Editing an antibody against the decarboxylase UlaD

The surface this antibody Fv covers on 3-keto-L-gulonate-6-phosphate decarboxylase (UlaD) from Enterobacterales combines exposed strands, a partly hydrophobic helix face and loops bearing several aspartates. Every structure and binding outcome described here comes from prediction, and none is measured.

Target sequence: MLQVALDNQTMSDAYATTRLIADEVDIIEVGTILCVGEGVRAVRDLKALYPDKIVLADAKIADAGKILSRMCFEANADWVTVICCADINTAKGALEVAKEFGGDLQLN

Starting antibody: VH: QVQLQQPGSELVRPGASVKLSCKASGYTFAGYELHWVKQRPGQGLEWIGNIFPGLDVINYNEKFKRKATLTVDTSSNTAYMELSSLTSEDSAVYFCTVLNPRYWGQGTSVTVSS VL: DVVMTQTPLSLPVSLGDQASISCRSSQSISSSNGNSYLHWYLQKPGQSPKLLIYKASNRFSGVPDRFSGSGSGTDFTLKISRVEAEDLGVYFCSQYLHSPPTFGGGTKLEIK

Backbone model:
Amino acid sequence: MLQVALDNQTMSDAYATTRLIADEVDIIEVGTILCVGEGVRAVRDLKALYPDKIVLADAKIADAGKILSRMCFEANADWVTVICCADINTAKGALEVAKEFGGDLQLN
Amino acid sequence: QVQLQQPGSELVRPGASVKLSCKASGYTFAGYELHWVKQRPGQGLEWIGNIFPGLDVINYNEKFKRKATLTVDTSSNTAYMELSSLTSEDSAVYFCTVLNPRYWGQGTSVTVSS
Amino acid sequence: DVVMTQTPLSLPVSLGDQASISCRSSQSISSSNGNSYLHWYLQKPGQSPKLLIYKASNRFSGVPDRFSGSGSGTDFTLKISRVEAEDLGVYFCSQYLHSPPTFGGGTKLEIK
């Protein structure tokens, strides 16, 4: 299973990169820079364009785990990241939301 | 590549316990949930529970709450499931699986025999 | 628990036939975001299950395009457009939305 990280600042650049490699990867990671630059629309738009791919929102959640993870899963993310140094309750809150949506959490 | 290595078989006596292992490689063990699934011949698949190694989160199917105990050893990237008070109904193949439901171990065949 | 009912239990086919397998859940496994959390697996003899379709209709990487999934709510279908020898085995559906996750009883795809 292959993963690509889209660490672009804009959707235009993310599309240009993804178009070149989509057929060769299983996981499209919406990188933290792209999440900041474009918001959760990046997740929604990439999942809509590549519905057969796993879309991982690399939000690097460090706080407000329930709210931030919910924003990503409502945008149809399959996975969301929480940093390993986050308060354990932040990670547990994000995990609870992930389960509500049938999604998964990655602890980094 | 993601791999989950399980022993092929275990022969155990009724009333005893067995501790099944699942050694993970090819991904960050602490960062994802690991699940256990039971398959008896002709009876399909049953979810036993899961454990998130990097968090203090363990969930059990109520049916298995008094049968199975899930633990991990993060230093060896190994998950364990202990089955207690074994009966013939516990004879089955037990799988571990991660990145739900994408990667499966090959399963351990447990035979409870007197 | 959400009961997953598969039909048929056994599906004899000739190679090259189209095959269709049904999975019905006892309650909706679709969420408000429009996703259906229904997955399909193939288990070949002596092997572990392998993911074929996730979220009702999405083919997993490396799965041939002759496999397709459809459905929503409580009624789901897996179709194989032309059965090949490597497609033989037992097919399971599952749901992972409601706790505990549950599986269908299986459909054995076998040669007539």

Antibody residues carry H: for the heavy chain or L: for the light chain, while target residues have no prefix. Numbering is sequential along each chain.

At the start, H:F52, H:L55 and H:V57 cover a patch around A91, L95 and L107. H:Y32 and H:L99 rest against W79, and H:E33 forms a salt bridge with K99. The light chain reaches D52, N76, D78, F101 and G102. Each trial edits the working design, meaning the best so far, and is compared with it.

1. What happens with L:N33H/L:L97T, in CDR-L1 and CDR-L3? The variant ranks far worse and is dropped. In the working design, L:N33 hydrogen-bonds to N76 and L:L97 grazes the stretch from K99 to G102. The variant cannot be placed reliably on the target, so its contacts are unknown. Histidine may fit poorly where the smaller amide sits, but either edit could be responsible.

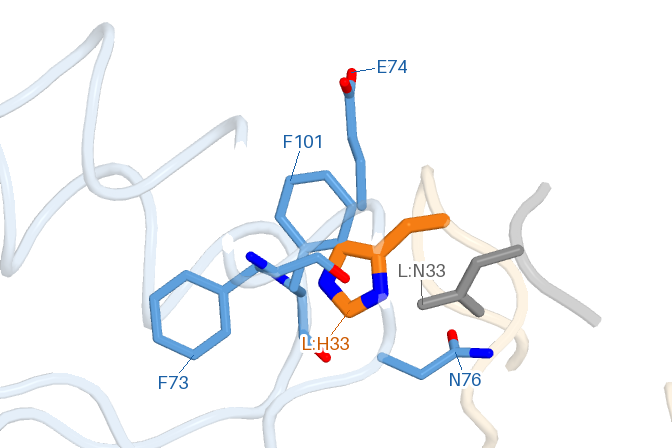
L:N33H laid onto the earlier pose near F73, E74, N76 and F101, with the old side chain gray, the new one orange and target residues blue. Each close-up shows one of several predicted models, with close polar atoms joined by dashes; some don't hold up in repeat predictions, and the text doesn't count them.

2. How does H:L55F in CDR-H2 fare? It is predicted to weaken binding greatly, so leucine stays. H:L55 nestles against A91 and L107, between a helix and a strand. No dependable binding arrangement emerges with phenylalanine. Since both side chains are hydrophobic, a plausible inference is that the larger, rigid ring does not fit this space.

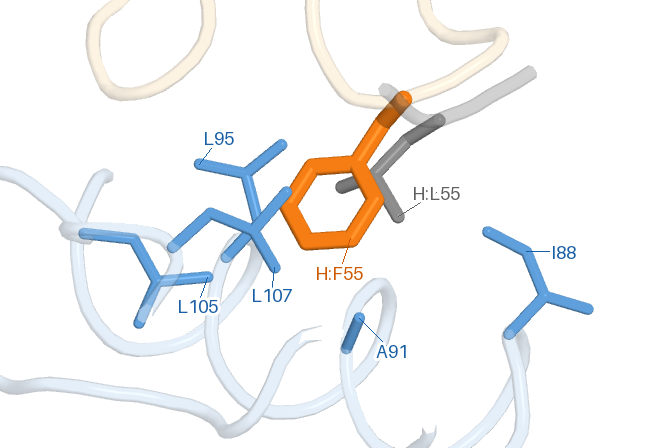
H:L55F with target residues I88, A91, L95, L105 and L107.

3. What follows from H:G54S/L:S57F, in CDR-H2 and CDR-L2? Predicted binding is reduced, and neither edit is kept. The original residues are peripheral, with H:G54 just reaching L107 and L:S57 just reaching D52. The variant's placement is too uncertain to supply new contacts. Losing glycine's backbone freedom or adding a bulky ring could disturb a loop, but the pair does not separate these possibilities.

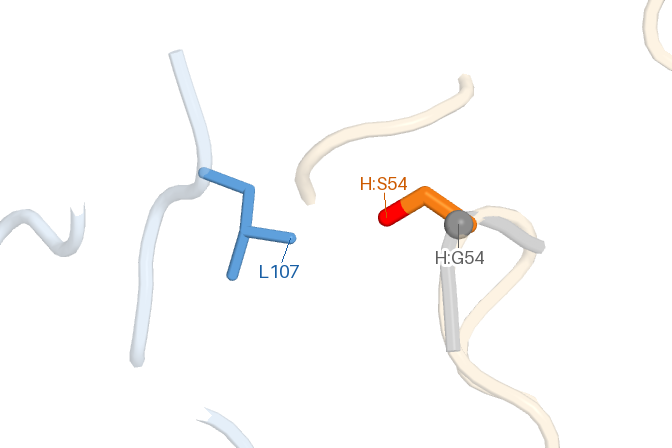
H:G54S beside target residue L107.

4. What is the effect of L:Y37V in CDR-L1? It ranks far better and becomes the working design. Tyrosine lies against F101 and G102 and hydrogen-bonds to the F101 backbone, whereas valine retains only the G102 contact. Elsewhere, L:S31 now meets F101, and L:K55 is no longer close to the like-charged K47. The smaller side chain may let the light chain settle more comfortably, outweighing the lost hydrogen bond.

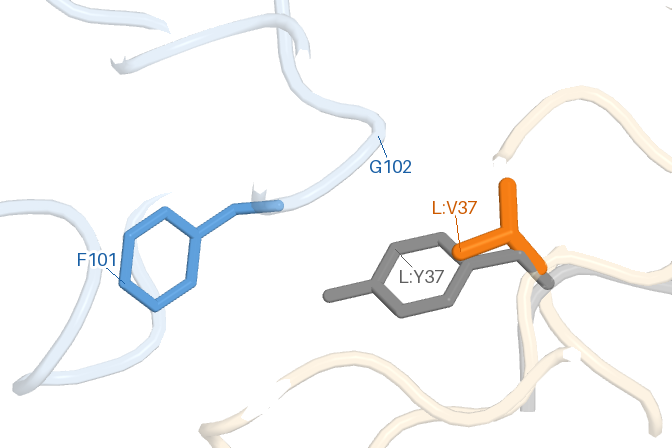
L:Y37V with target residues F101 and G102.

5. Does L:R59K in CDR-L2 alter the prediction? Predicted binding is essentially unchanged, and arginine is retained. Arginine only skims D52, while lysine makes a backbone hydrogen bond to it. Both residues are positive, and a backbone bond needs no particular side chain, which may be why the exchange matters so little.

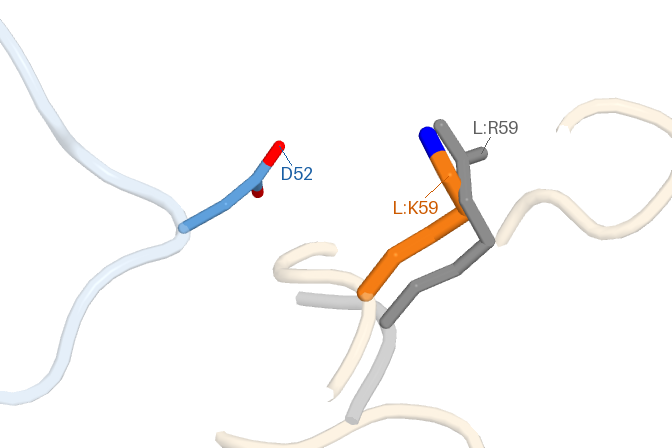
L:R59K beside target residue D52.

6. Where does L:S61Y, also in CDR-L2, rank? It comes out about level with the working design, which keeps serine. Serine both touches D26 and hydrogen-bonds to it, and tyrosine preserves the contact without the bond. Either that bond contributes little or the ring's larger surface makes up for it.

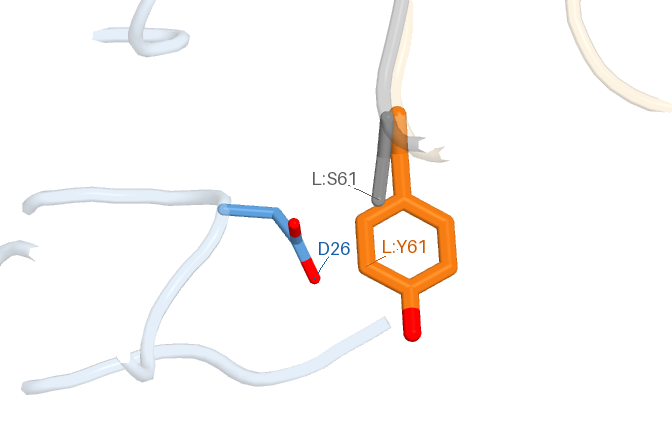
L:S61Y beside target residue D26.

7. What does L:N58Y do in the same loop? It ranks about the same and is not adopted. Asparagine makes only glancing contact with P51 and D52. Tyrosine lies against both, and the framework residue L:Y54 gains a hydrogen bond to the I54 backbone. The contacts do not explain why these additions bring no benefit.

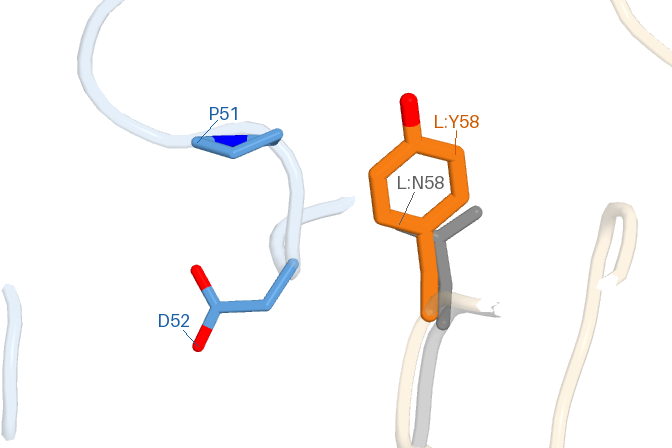
L:N58Y with target residues P51 and D52.

8. How does the design respond to L:S31Y/L:S57L, in CDR-L1 and CDR-L2? Predicted binding is sharply reduced, so both serines stay. L:Y31 still meets F101, but L:L57 loses serine's faint contact with D52. Also gone are the hydrogen bond from L:N33 to the F73 backbone and the contact of L:L97 with F101. Tyrosine may crowd its neighbors away from the target, although L:S57L could contribute, since both pairs that enlarge L:S57 rank worse.

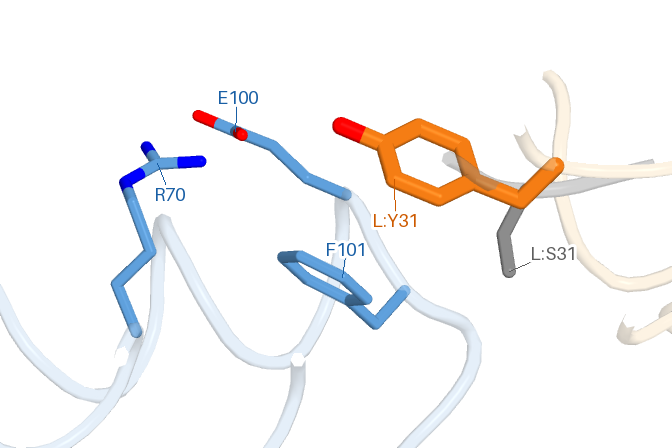
L:S31Y with target residues R70, E100 and F101.

9. What comes of H:G31Y in CDR-H1? The ranking hardly moves, and glycine remains. The backbone-to-backbone hydrogen bond with L107 survives, while the ring adds contacts with C84, L107 and N108, and L:Y54 comes against I54. The main-chain pairing, which either residue can supply, may be what matters most here.

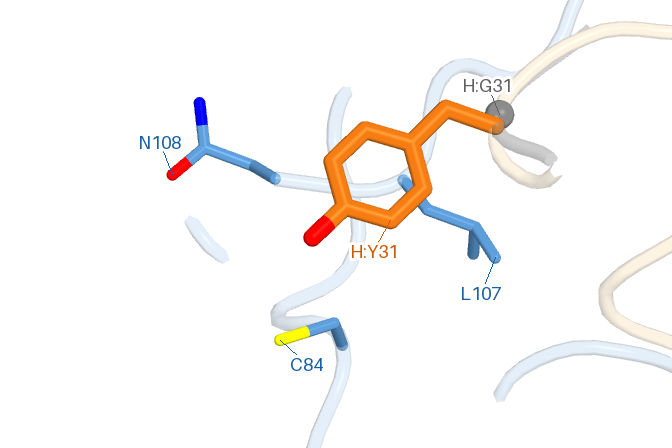
H:G31Y with target residues C84, L107 and N108.

10. How does H:Y32R, one position along, fare? It is predicted to strengthen binding and joins L:Y37V in the working design. Just before this edit, tyrosine touches Q106 and hydrogen-bonds to it, but no longer has its initial contact with W79. Arginine keeps both Q106 interactions and also lies against W79. A long, positive side chain suits an aromatic ring with the acidic D104 nearby, which may account for the gain.

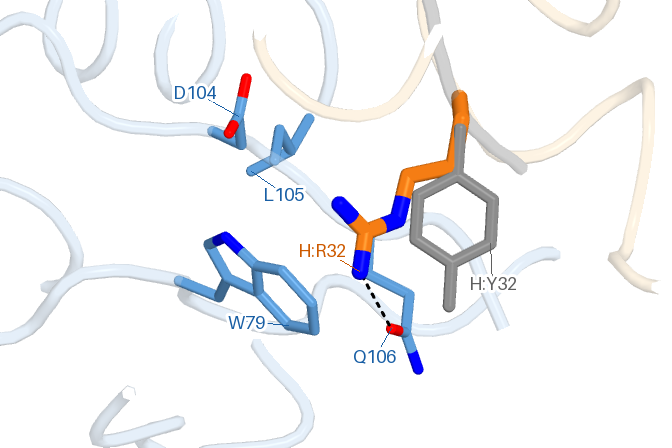
H:Y32R with target residues W79, D104, L105 and Q106.

11. What happens with H:L55I/H:N100Q, in CDR-H2 and CDR-H3? Predicted binding is about the same, and the pair is set aside. Isoleucine keeps leucine's contact with A91 but trades L107 for I88 and K92 on the helix. H:N100 hydrogen-bonds to D104 and the G102 backbone. Glutamine stays against D104 and bonds to it through its own backbone, but loses the G102 bond. The edits may each be neutral, or they may cancel.

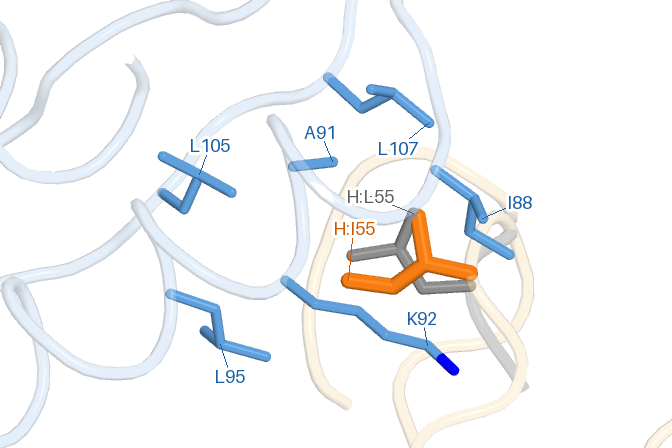
H:L55I with target residues I88, A91, K92, L95, L105 and L107.

12. And if the pair is H:A30S/H:N100Q, in CDR-H1 and CDR-H3? It ranks roughly level, leaving the working design as it is. Alanine and serine alike merely brush L107. Glutamine now keeps the G102 backbone bond, touches G103 and D104, and makes a backbone bond to D104. H:R32 gains a salt bridge with D104 as H:E33 loses contact with L95, so gains and losses may balance.

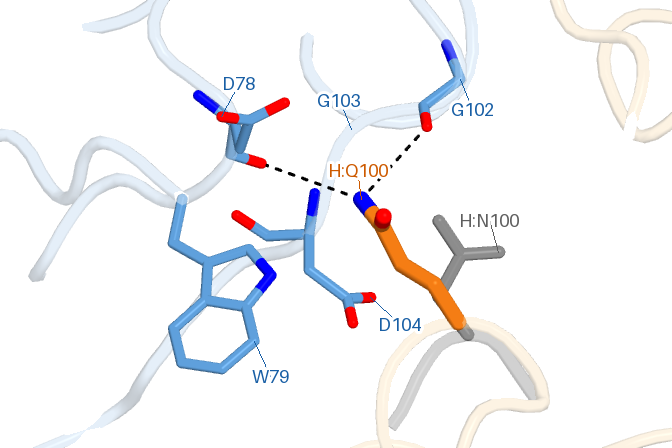
H:N100Q with target residues D78, W79, G102, G103 and D104.

13. What about H:N100Q/H:P101F, side by side in CDR-H3? Predicted binding is improved, and both edits enter the working design. Glutamine gives up asparagine's hydrogen bond to D104 while still touching it, and bonds to W79 and the backbones of G102 and G103. Neither H:P101 nor H:F101 makes lasting contact with the target. Elsewhere, H:R32 gains the D104 salt bridge, H:R102 meets W79 and L:Y96 meets G102, while H:E33 and H:V57 leave L95. As the other pairs containing H:N100Q bring no gain, replacing proline may free the loop to position glutamine better, but neither edit is tested alone.

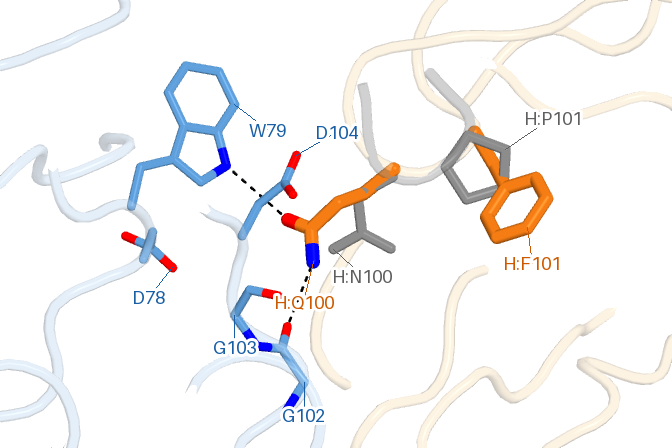
H:N100Q/H:P101F with target residues D78, W79, G102, G103 and D104.

14. Does L:S32M in CDR-L1 shift the ranking? It makes no appreciable difference and is not carried forward. Serine scarcely reaches F101, whereas methionine rests against it. Methionine is generally a good partner for an aromatic ring, but the cost of ordering its flexible side chain may offset the added contact.

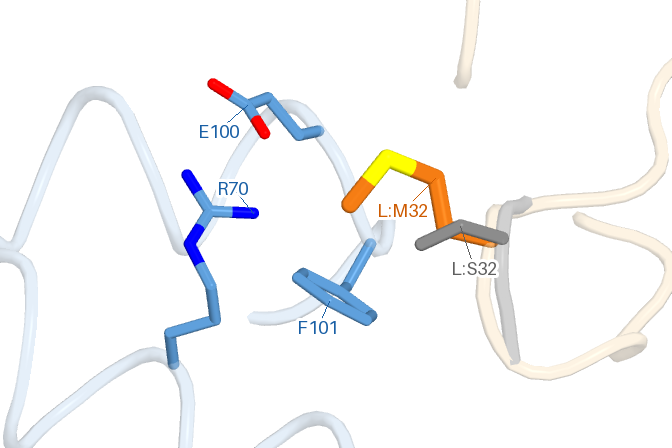
L:S32M with target residues R70, E100 and F101.

15. What results from L:N58R/L:R59N in CDR-L2? Predicted binding is effectively unchanged, so the working design stands. L:R58 touches P51 and hydrogen-bonds to its backbone, where asparagine only grazes P51 and D52. L:N59, however, loses the backbone bond that L:R59 by now makes to D52. The loop keeps its net charge and swaps one bond for another, apparently an even trade.

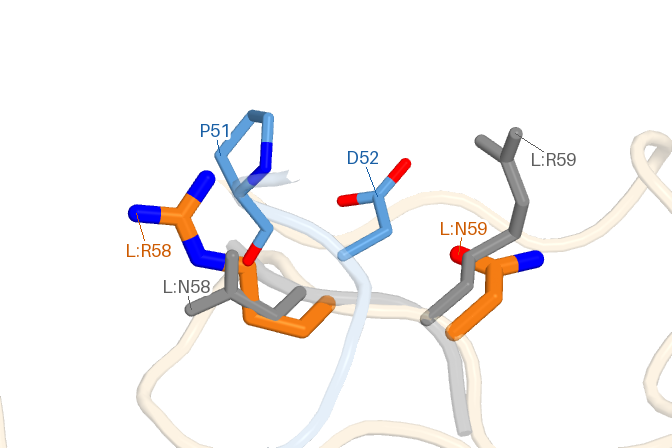
L:N58R/L:R59N with target residues P51 and D52.

16. How does H:L55I/L:S31A, in CDR-H2 and CDR-L1, compare? It ranks about equal and is not kept. Isoleucine holds A91 and exchanges L107 for I88, while alanine meets F101 just as serine does. This suggests that the serine hydroxyl is dispensable and that both sites tolerate a replacement of similar size.

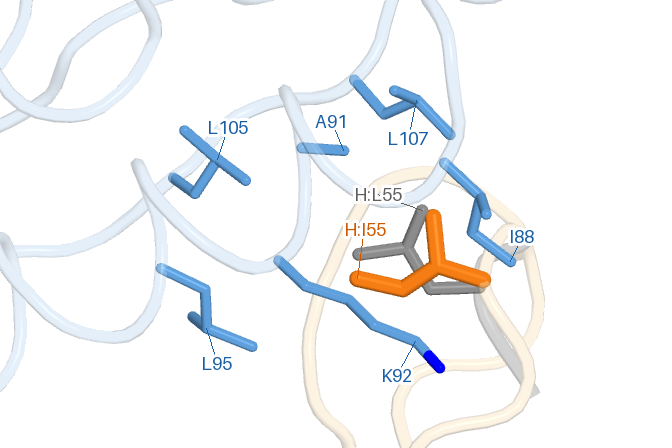
H:L55I among target residues I88, A91, K92, L95, L105 and L107.

The best design overall is that of trial 13, carrying H:Y32R/H:N100Q/H:P101F/L:Y37V. It ranks far better than the starting antibody, and its interface is predicted with confidence.

Final antibody: VH: QVQLQQPGSELVRPGASVKLSCKASGYTFAGRELHWVKQRPGQGLEWIGNIFPGLDVINYNEKFKRKATLTVDTSSNTAYMELSSLTSEDSAVYFCTVLQFRYWGQGTSVTVSS VL: DVVMTQTPLSLPVSLGDQASISCRSSQSISSSNGNSVLHWYLQKPGQSPKLLIYKASNRFSGVPDRFSGSGSGTDFTLKISRVEAEDLGVYFCSQYLHSPPTFGGGTKLEIK

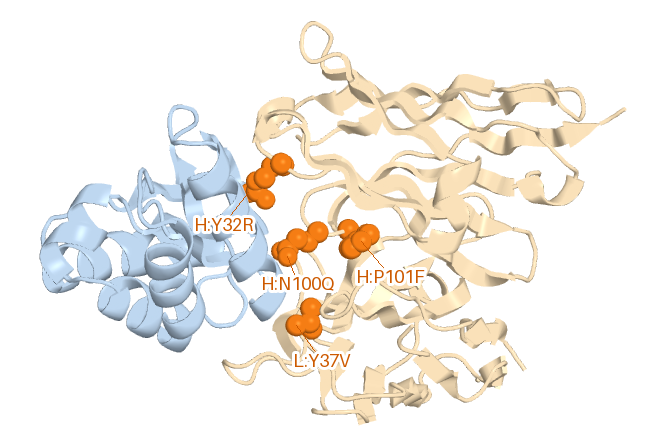
The whole final complex, with the target pale blue, the antibody pale orange and the side chains that differ from the start as orange spheres.

The predictions favor a binder centered on W79 and the stretch from F101 to L107. Arginine suits H:32, where it reaches W79, D104 and Q106, and compact valine is strongly preferred to tyrosine at L:37, beside G102. Glutamine at H:100 bonds to W79 and the target backbone, and is favored together with phenylalanine at H:101. Around this center, the modelled interface retains hydrophobic H:F52 and H:L99, a branched aliphatic residue at H:55, the backbone bond from H:31 to L107, and salt bridges from H:E33 to K99 and L:K55 to D78.

The predictions argue against phenylalanine at H:55. Less certainly, because the evidence comes from pairs, they favor small residues at L:31 and L:57 and leaving H:G54, L:N33 and L:L97 alone. Extra contact near P51 and D52, or from larger side chains at H:31 and L:32, brings no predicted gain, so fit at the center appears to matter more than added contact around the edge.